# Editing a minibinder against EutP

The target is the ethanolamine utilization protein EutP from Secundilactobacillus.

Target sequence: MGKRPMFVGPIGCGKTSLIQRLTDQTYHYNKTQSIEYIQDYIDTPGEFIEHRRMYTNIATTGMEASVIVIIQAVNDSRLIFPEGFSTMFSSPAIGVVNKIDLIDNDTKSADFQRVAGQLKRAGATTIVPVSALKATNIDQLSQQIHAHLTSKDWDVKQ

Starting binder: ELQLFFEFVRVFREWAKDNPERYKLFRRVLEYLAELEEKNDSEESIRQIEDFERRVIKAIREGMAKNGKGPPVSEIQALFEELKAQQ

Predicted structure:
């Protein structure tokens, strides 16, 4: 529905740096201006009641988003996005594994597979490995996001 | 519970999609819940919210099973008014 991506990730996931890289790489992206970050996240599912307001706010903010970008650093061992997280949204979710420079871009590593698996179980339909620090795969991520900014055509290709 | 909340949002969203009146109620409910949760995090308030969520899910599912379209807006609105009255 809307033409704005929503970026979600914990403090330290590199969300701000990633948005800066995306903004630097595409002129059209600047017109869709991203919705702000969501702070503080549940470390365990058993603590939902303490973070209930955060999830309600995420759900409300996501009503305006055309794509949900969920971001976790490859070296973050916590469960950030619980299973089924993306079912709150009518828009698709892109999973971003950031800081892959820390694993020498090795997407076969256990750390990468763990984080990618968590993002998939959260409901991401696409996983994009990136390094905001090194500008690795920023163009790939930009292309995935841009594909969802037109409400007219959600298909990958005819 | 977290899975209850996800289910509530998903079921409500599906009921409301493509219907502007239903979608307006969906938005108002989420906005109210966010405001309520910011002001009142007591165990009783949370229990009332969870009960409301379960009742909305039940009403929508039963309505979909009966007629394929779900309950009228007024039925969900009435549940919302009950939650507000408890506050």
């Amino acid at each position: 529905m809307g033409k704005r991506p929503m970026f979600v990730g914990p403090i330290g996931c590199g969300k701000t740096s990633l948005i800066q890289r995306l903004t630097d790489q595409t002129y059209h992206y600047n017109k869709t201006q991203s919705i702000e970050y969501i702070q503080d996240y549940i470390d365990t599912p058993g603590e939902f009641i303490e973070h209930r307001r955060m999830y309600t706010n995420i759900a409300t903010t996501g009503m305006e988003a055309s794509v949900i970008v969920i971001i976790q650093a490859v070296n973050d061992s916590r469960l950030i996005f619980p299973e089924g997280f993306s079912t709150m949204f009518s828009s698709p979710a892109i999973g971003v594994v950031n800081k892959i420079d820390l694993i020498d871009n090795d997407t076969k590593s256990a750390d990468f597979q763990r984080v990618a698996g968590q993002l998939k179980r959260a409901g991401a339909t696409t996983i994009v490995p990136v390094s905001a620090l090194k500008a690795t795969n920023i163009d790939q991520l930009s292309q995935q996001i841009h594909a969802h900014l037109t409400s007219k055509d959600w298909d990958v290709k005819q | 519970e977290l899975q209850l909340f996800f289910e509530f949002v998903r079921v409500f969203r599906e009921w409301a999609k493509d219907n502007p009146e239903r979608y307006k109620l969906f938005r108002r409910v989420l906005e109210y819940l966010a405001e309520l949760e910011e002001k009142n995090d007591s165990e009783e308030s949370i229990r009332q919210i969870e009960d409301f969520e379960r009742r909305v899910i039940k009403a929508i599912r039963e309505g979909m099973a009966k007629n394929g379209k779900g309950p009228p807006v007024s039925e969900i609105q009435a549940l919302f008014e009950e939650l507000k009255a408890q506050q």

All structures and effects on binding described here are computed, not measured.

## The contact faces of helices 1 and 2

Problem: Would E1D, F26R and L33I improve the starting binder, the initial template?

Solution: Probably not; predicted binding is far worse. In the template, F26 rests against target M63, while E1 and L33 graze target F48 and T56. The mutant has no reliable placement, perhaps because charged arginine suits the greasy methionine poorly.

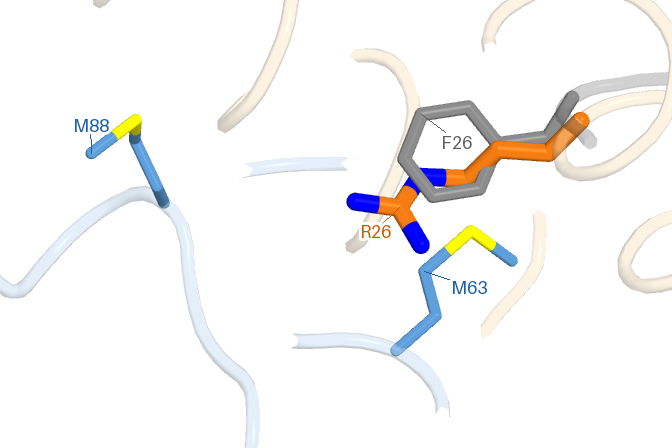
F26R beside target M63 and M88, with the old side chain gray, the new one orange and target residues blue. These views use one predicted model apiece and draw its polar contacts as dashes; the description keeps to bonds found in a majority of the models.

Problem: Is the L2E, F5H, A34Y mutant a tighter or looser binder than the template?

Solution: Much looser, by prediction, with no trustworthy complex. Template L2 and F5 together cover target F48, Y55, T56, A59, P82 and M88, and A34 meets target T56. Polar replacements probably suit this largely hydrophobic surface badly, and tyrosine may crowd the alanine's site.

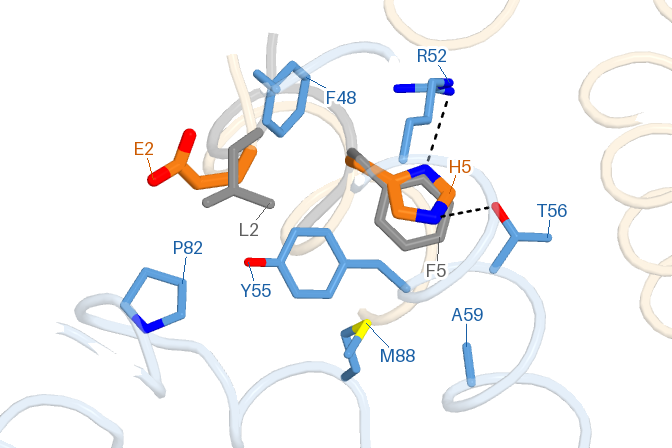
F5H and L2E near target F48, Y55, P82 and M88.

Problem: Would a mutant with R27I, L33K and E37S lose grip?

Solution: Yes, its modelled grip loosens. I27 gives up arginine's salt bridge to target E64, and S37 loses glutamate's bonds to target R52 and T56. K33 puts a positive charge near that same arginine, and binder Y23 loses its hydrogen bond to the target M63 backbone. A new bridge from binder E50 to target R52 apparently cannot compensate.

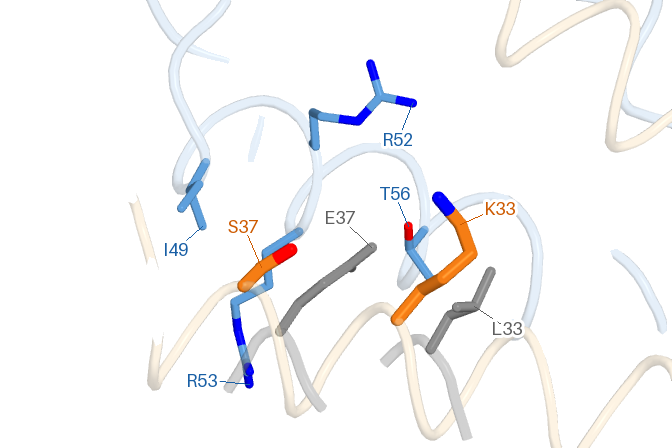
E37S and L33K near target R52, R53 and T56.

Problem: Do F5H, R10Q and E38D improve binding?

Solution: No, a large regression is predicted, and the binder's position becomes uncertain. Template R10 touches target T87, and E38 touches target R53. Histidine again replaces hydrophobic F5, making it a suspect, though the edits cannot be separated.

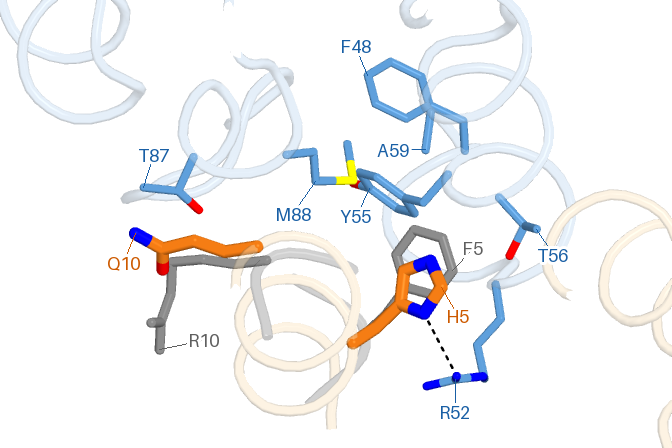
F5H and R10Q near target Y55, T87 and M88.

Problem: Is the E1W, F5R, R27D mutant an upgrade or a downgrade?

Solution: A steep predicted downgrade, without a dependable bound structure. Arginine would bring charge onto the nonpolar patch under binder F5. Aspartate at 27 could turn the attraction to target E64 into repulsion.

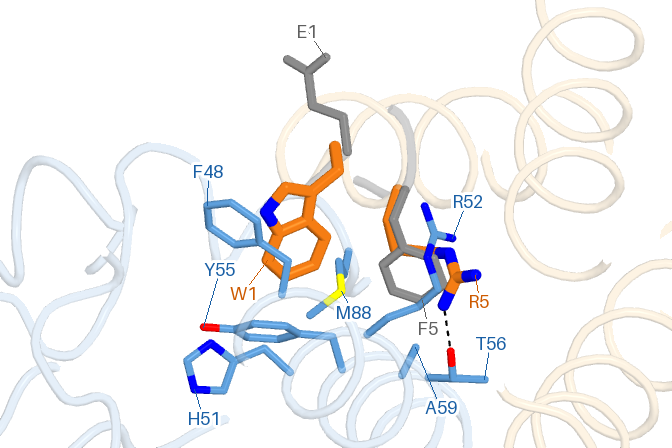
F5R and E1W near target F48, H51, R52 and Y55.

## Around target Y55, T56 and M63

Problem: Would F5Y, R13V and L30N tighten or loosen the grip?

Solution: Loosen it greatly, in the prediction. Y5 lies against target R52 and Y55, while V13 trades arginine's hydrogen bonds to the target T87 and M88 backbone for contact with target M63. N30 leaves leucine's partners, target A59 and M63, for T56, and binder Y23 and R27 lose their polar links. Weaker hydrophobic packing by helix 2 may contribute.

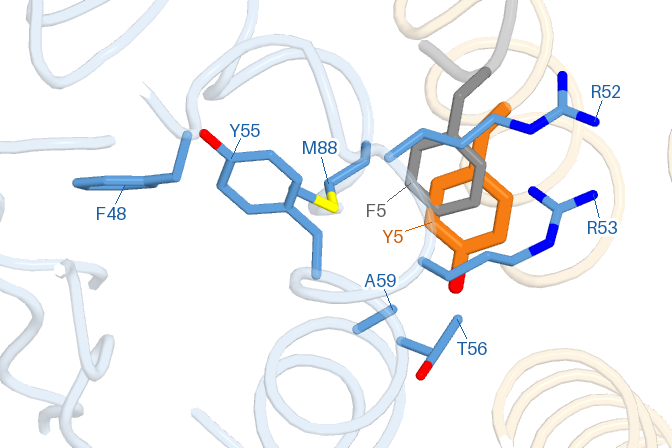
F5Y among target F48, R52, Y55 and M88.

Problem: Would R10Y, R27I and L30Y make the binder better?

Solution: Probably not; it looks far worse, and no credible complex is computed. Tyrosine may be too bulky for the place where L30 meets target A59 and M63. Isoleucine also cannot keep R27's salt bridge to target E64.

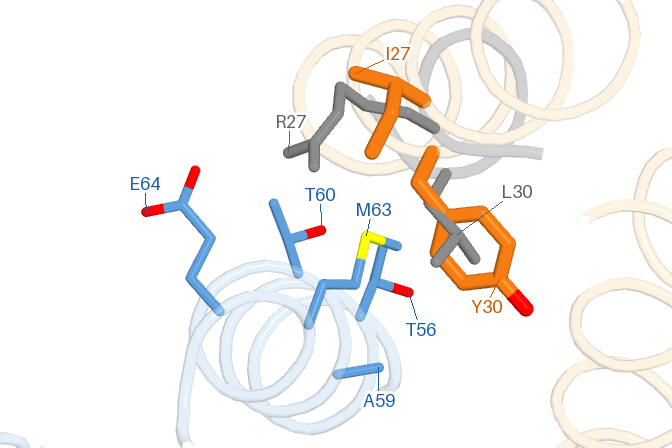
L30Y and R27I near target A59, M63 and E64.

Problem: Does the F26W, E37W, I46R mutant bind more tightly or more loosely?

Solution: More loosely, as modelled. W26 keeps contact with target M63. W37 leans on target I49 and R52 but lacks glutamate's salt bridge and hydrogen bond, a plausible cost. R46 only brushes target I49, where isoleucine made firmer contact, and binder F5 parts from target F48.

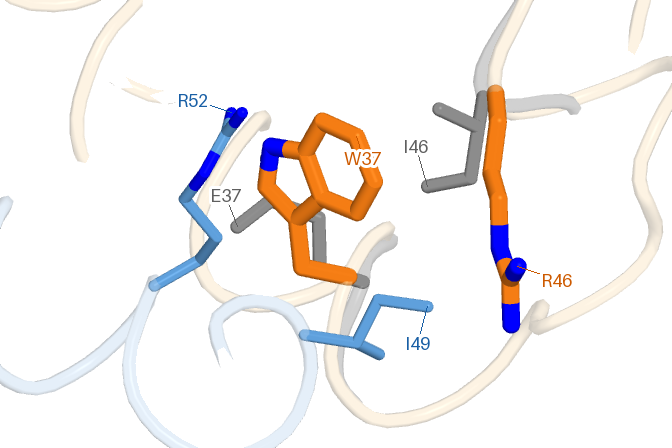
E37W and I46R near target I49 and R52, with the old binder laid onto the new pose.

Problem: Would F5L, F26M and L33I cost the binder its grip?

Solution: No, its predicted grip tightens, and this mutant becomes the template. L5 settles against target R52 and Y55, a narrower footprint than phenylalanine's. M26 stays on target M63, and I33 packs against target T56, which leucine only skimmed. Binder L2 loses target F48 and P82. These nonpolar replacements may fit more comfortably, but the contacts do not clearly explain the gain, and no single edit can be credited.

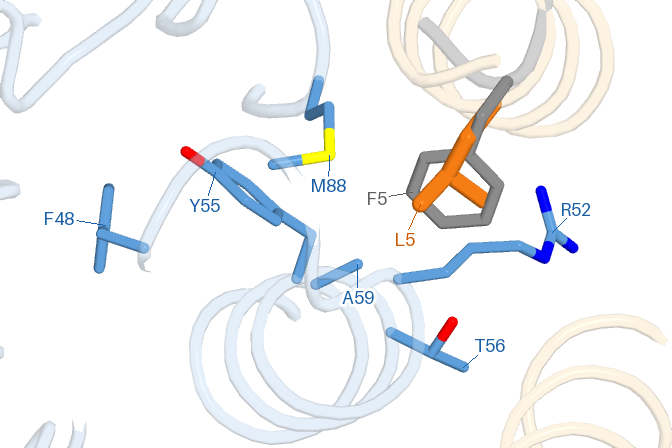
F5L among target F48, R52, Y55 and T56.

## The edges of the interface

Problem: Does the R13M, E38L, M64I mutant improve on the new template?

Solution: No, computed binding regresses sharply. M13 exchanges arginine's bonds to the target T87 and M88 backbone for contact with target M63, and L38 stays against target R53. Binder position 64 makes no lasting target contact before or after. Binder Y23 loses its hydrogen bond to target M63, and L30 loses target A59, which may reflect a shift of helix 2.

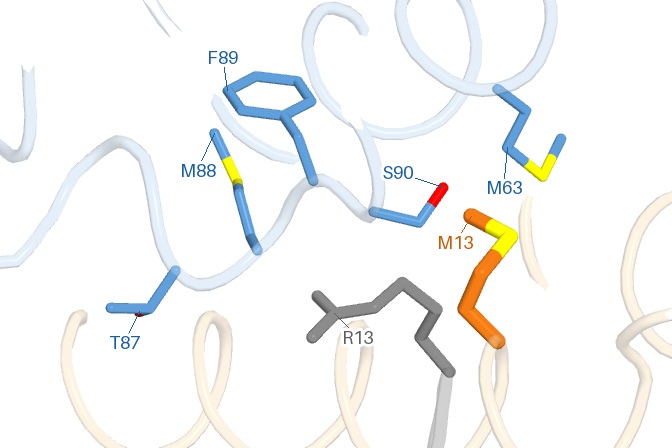
R13M near target M63, T87, M88, F89 and S90.

Problem: Are E1H, R13M and E38L together an upgrade or a downgrade?

Solution: A predicted upgrade, and all three enter the template. H1 rests on target F48, whereas glutamate only grazed target R52. M13 and L38 have the same partners as in the previous mutant, but binder Y23 and L30 now keep their contacts. The two mutants differ only at positions 1 and 64, so gaining histidine, keeping binder M64, or both probably account for the contrast.

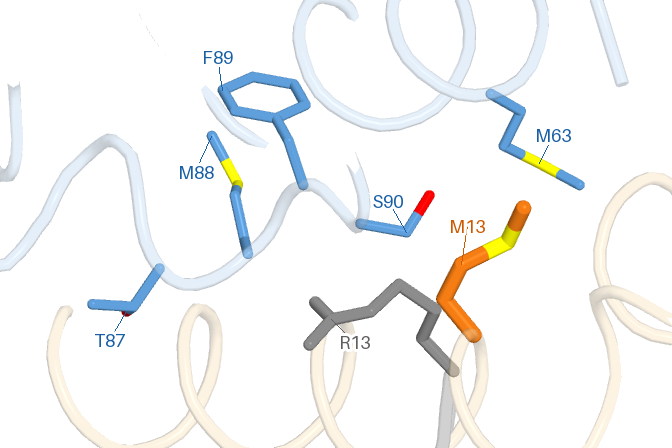
R13M with target M63 and the stretch from T87 to S90.

Problem: Would H1L, L30I and E31S strengthen or weaken the hold?

Solution: The expected hold is much weaker, with no settled binding position. The edits remove the histidine on target F48 and a glutamate that skims target T60. Isoleucine branches nearer the backbone than leucine, which might spoil the fit of position 30 against target A59 and M63.

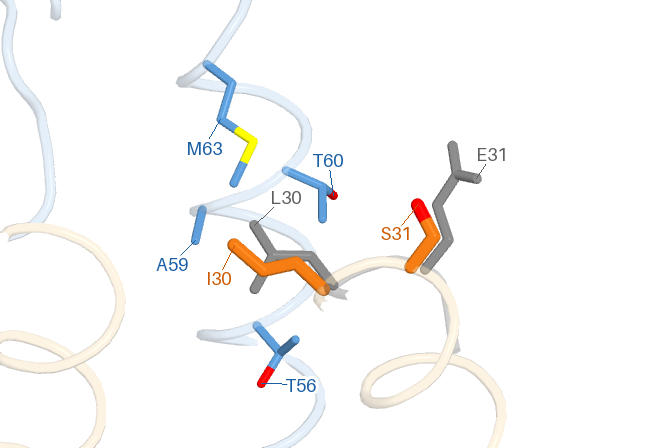
L30I and E31S near target T56, A59, T60 and M63.

## The hydrophobic center and its charged neighbors

Problem: Would V9D, E37P and L38K give a better binder?

Solution: Probably not; the prediction is far worse and offers no reliable complex. Aspartate would bury charge where V9 meets target A59 and M88. Proline removes E37's bonds to target R52 and T56 and may distort helix 2, while lysine could be repelled by target R53.

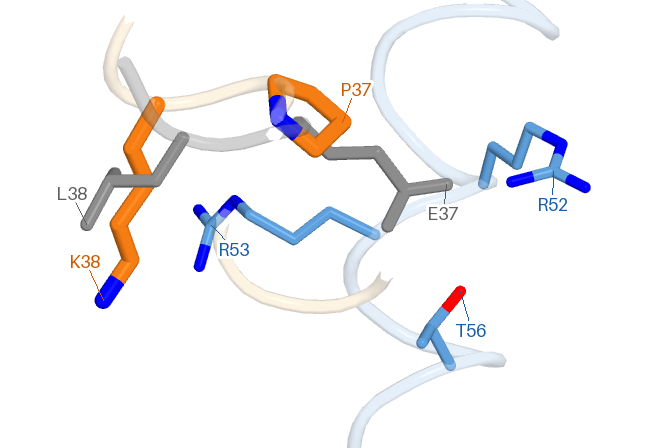
E37P and L38K near target R52, R53 and T56, with the mutant laid onto the earlier design's pose.

Problem: Compared with the template, is the M26Q, R27K, L30F mutant tighter or looser?

Solution: Far looser by computation, and it cannot be placed with confidence. All three template residues touch target M63. Added polarity at 26, shorter reach toward target E64 at 27 and extra bulk at 30 could each disturb this cluster.

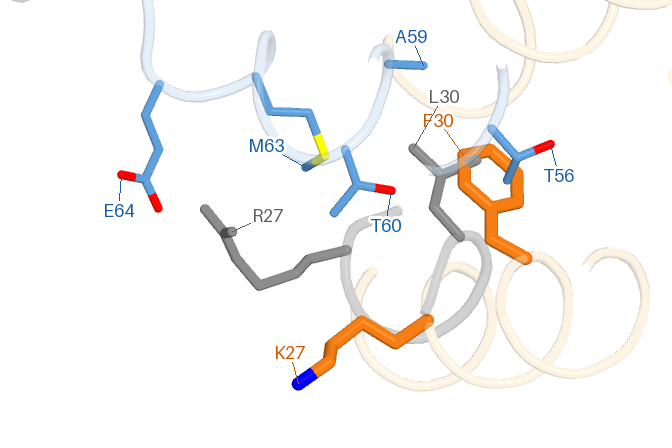
L30F and R27K near target A59, M63 and E64.

Problem: Would a mutant carrying L5F, L38E and E44K lose grip?

Solution: Yes, its modelled grip loosens greatly, leaving no convincing pose. Template L5 meets target R52 and Y55, L38 meets target R53, and E44 has no consistent target partner. Both F5 and E38 were present in the starting complex, so the contacts alone do not explain the drop.

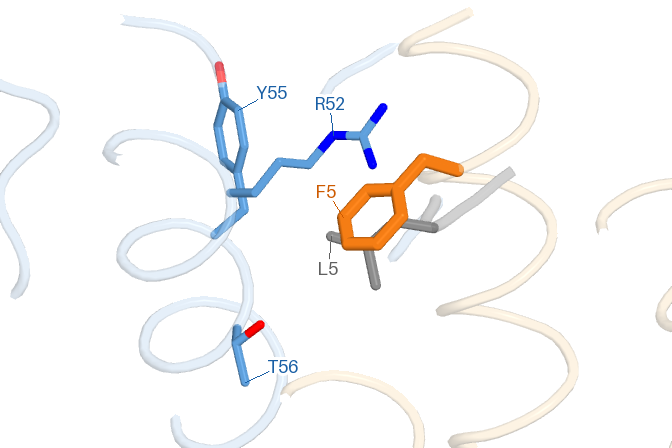
L5F beside target R52, Y55 and T56.

Problem: Do F6M, Y23N and E37D amount to an improvement?

Solution: No, they bring a large predicted regression. M6 keeps target P82 and M88 but loses phenylalanine's contacts with target Y55, G84 and F85. N23 lacks tyrosine's hydrogen bonds to target M63 and E64, and binder Q3, L30 and I33 also lose contacts. D37 preserves the bonds to target R52 and T56, so the missing aromatic rings seem the likelier cause.

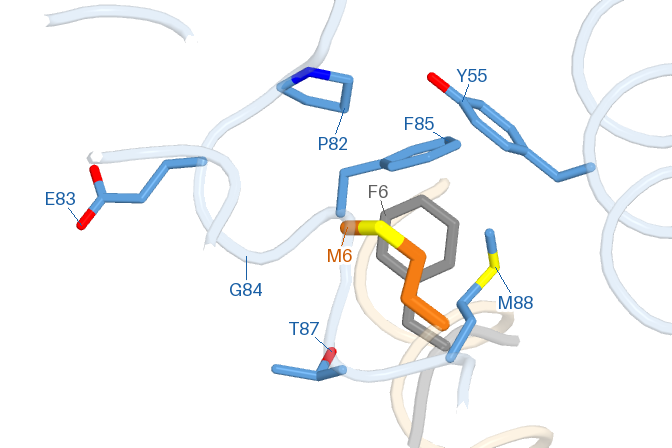
F6M among target Y55, P82, G84, F85 and M88.

## The whole interface

The best design carries E1H, F5L, R13M, F26M, L33I and E38L. It is predicted to bind far better than the start, with a confidently modelled interface.

Final binder: HLQLLFEFVRVFMEWAKDNPERYKLMRRVLEYIAELELKNDSEESIRQIEDFERRVIKAIREGMAKNGKGPPVSEIQALFEELKAQQ

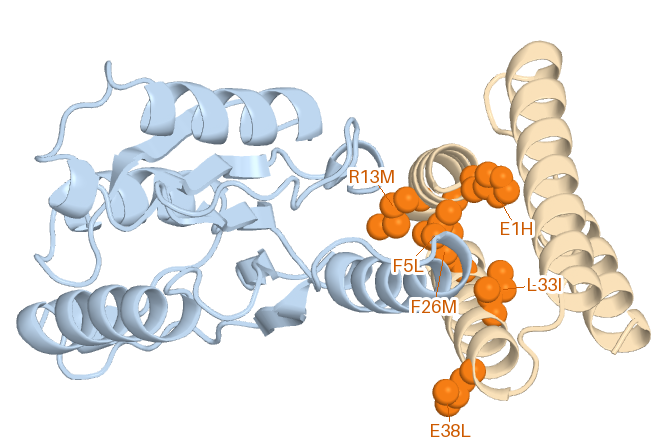
The final complex, with the target pale blue, the binder pale orange and side chains that differ from the start as orange spheres.

The predictions favor a hydrophobic center with polar anchors, although every mutant combines edits, so single-position preferences are inferred. On binder helix 1, they favor leucine at 5 against target R52 and Y55, phenylalanine at 6 reaching target Y55, F85 and M88, and valine at 9 on target A59 and M88. Target M63 suits a nonpolar surround of binder M13, M26 and L30. Binder H1, I33 and L38 add packing on target F48, T56 and R53, respectively.

The favored anchors are binder Y23 and R27, bonding to the target at M63 and E64, and an acidic side chain at 37 for target R52 and T56. The predictions disfavor mutants with polar or charged residues at binder positions 2, 5 and 9, replacements for L30, loss of the rings at 6 and 23, or positive charge facing target R52 and R53.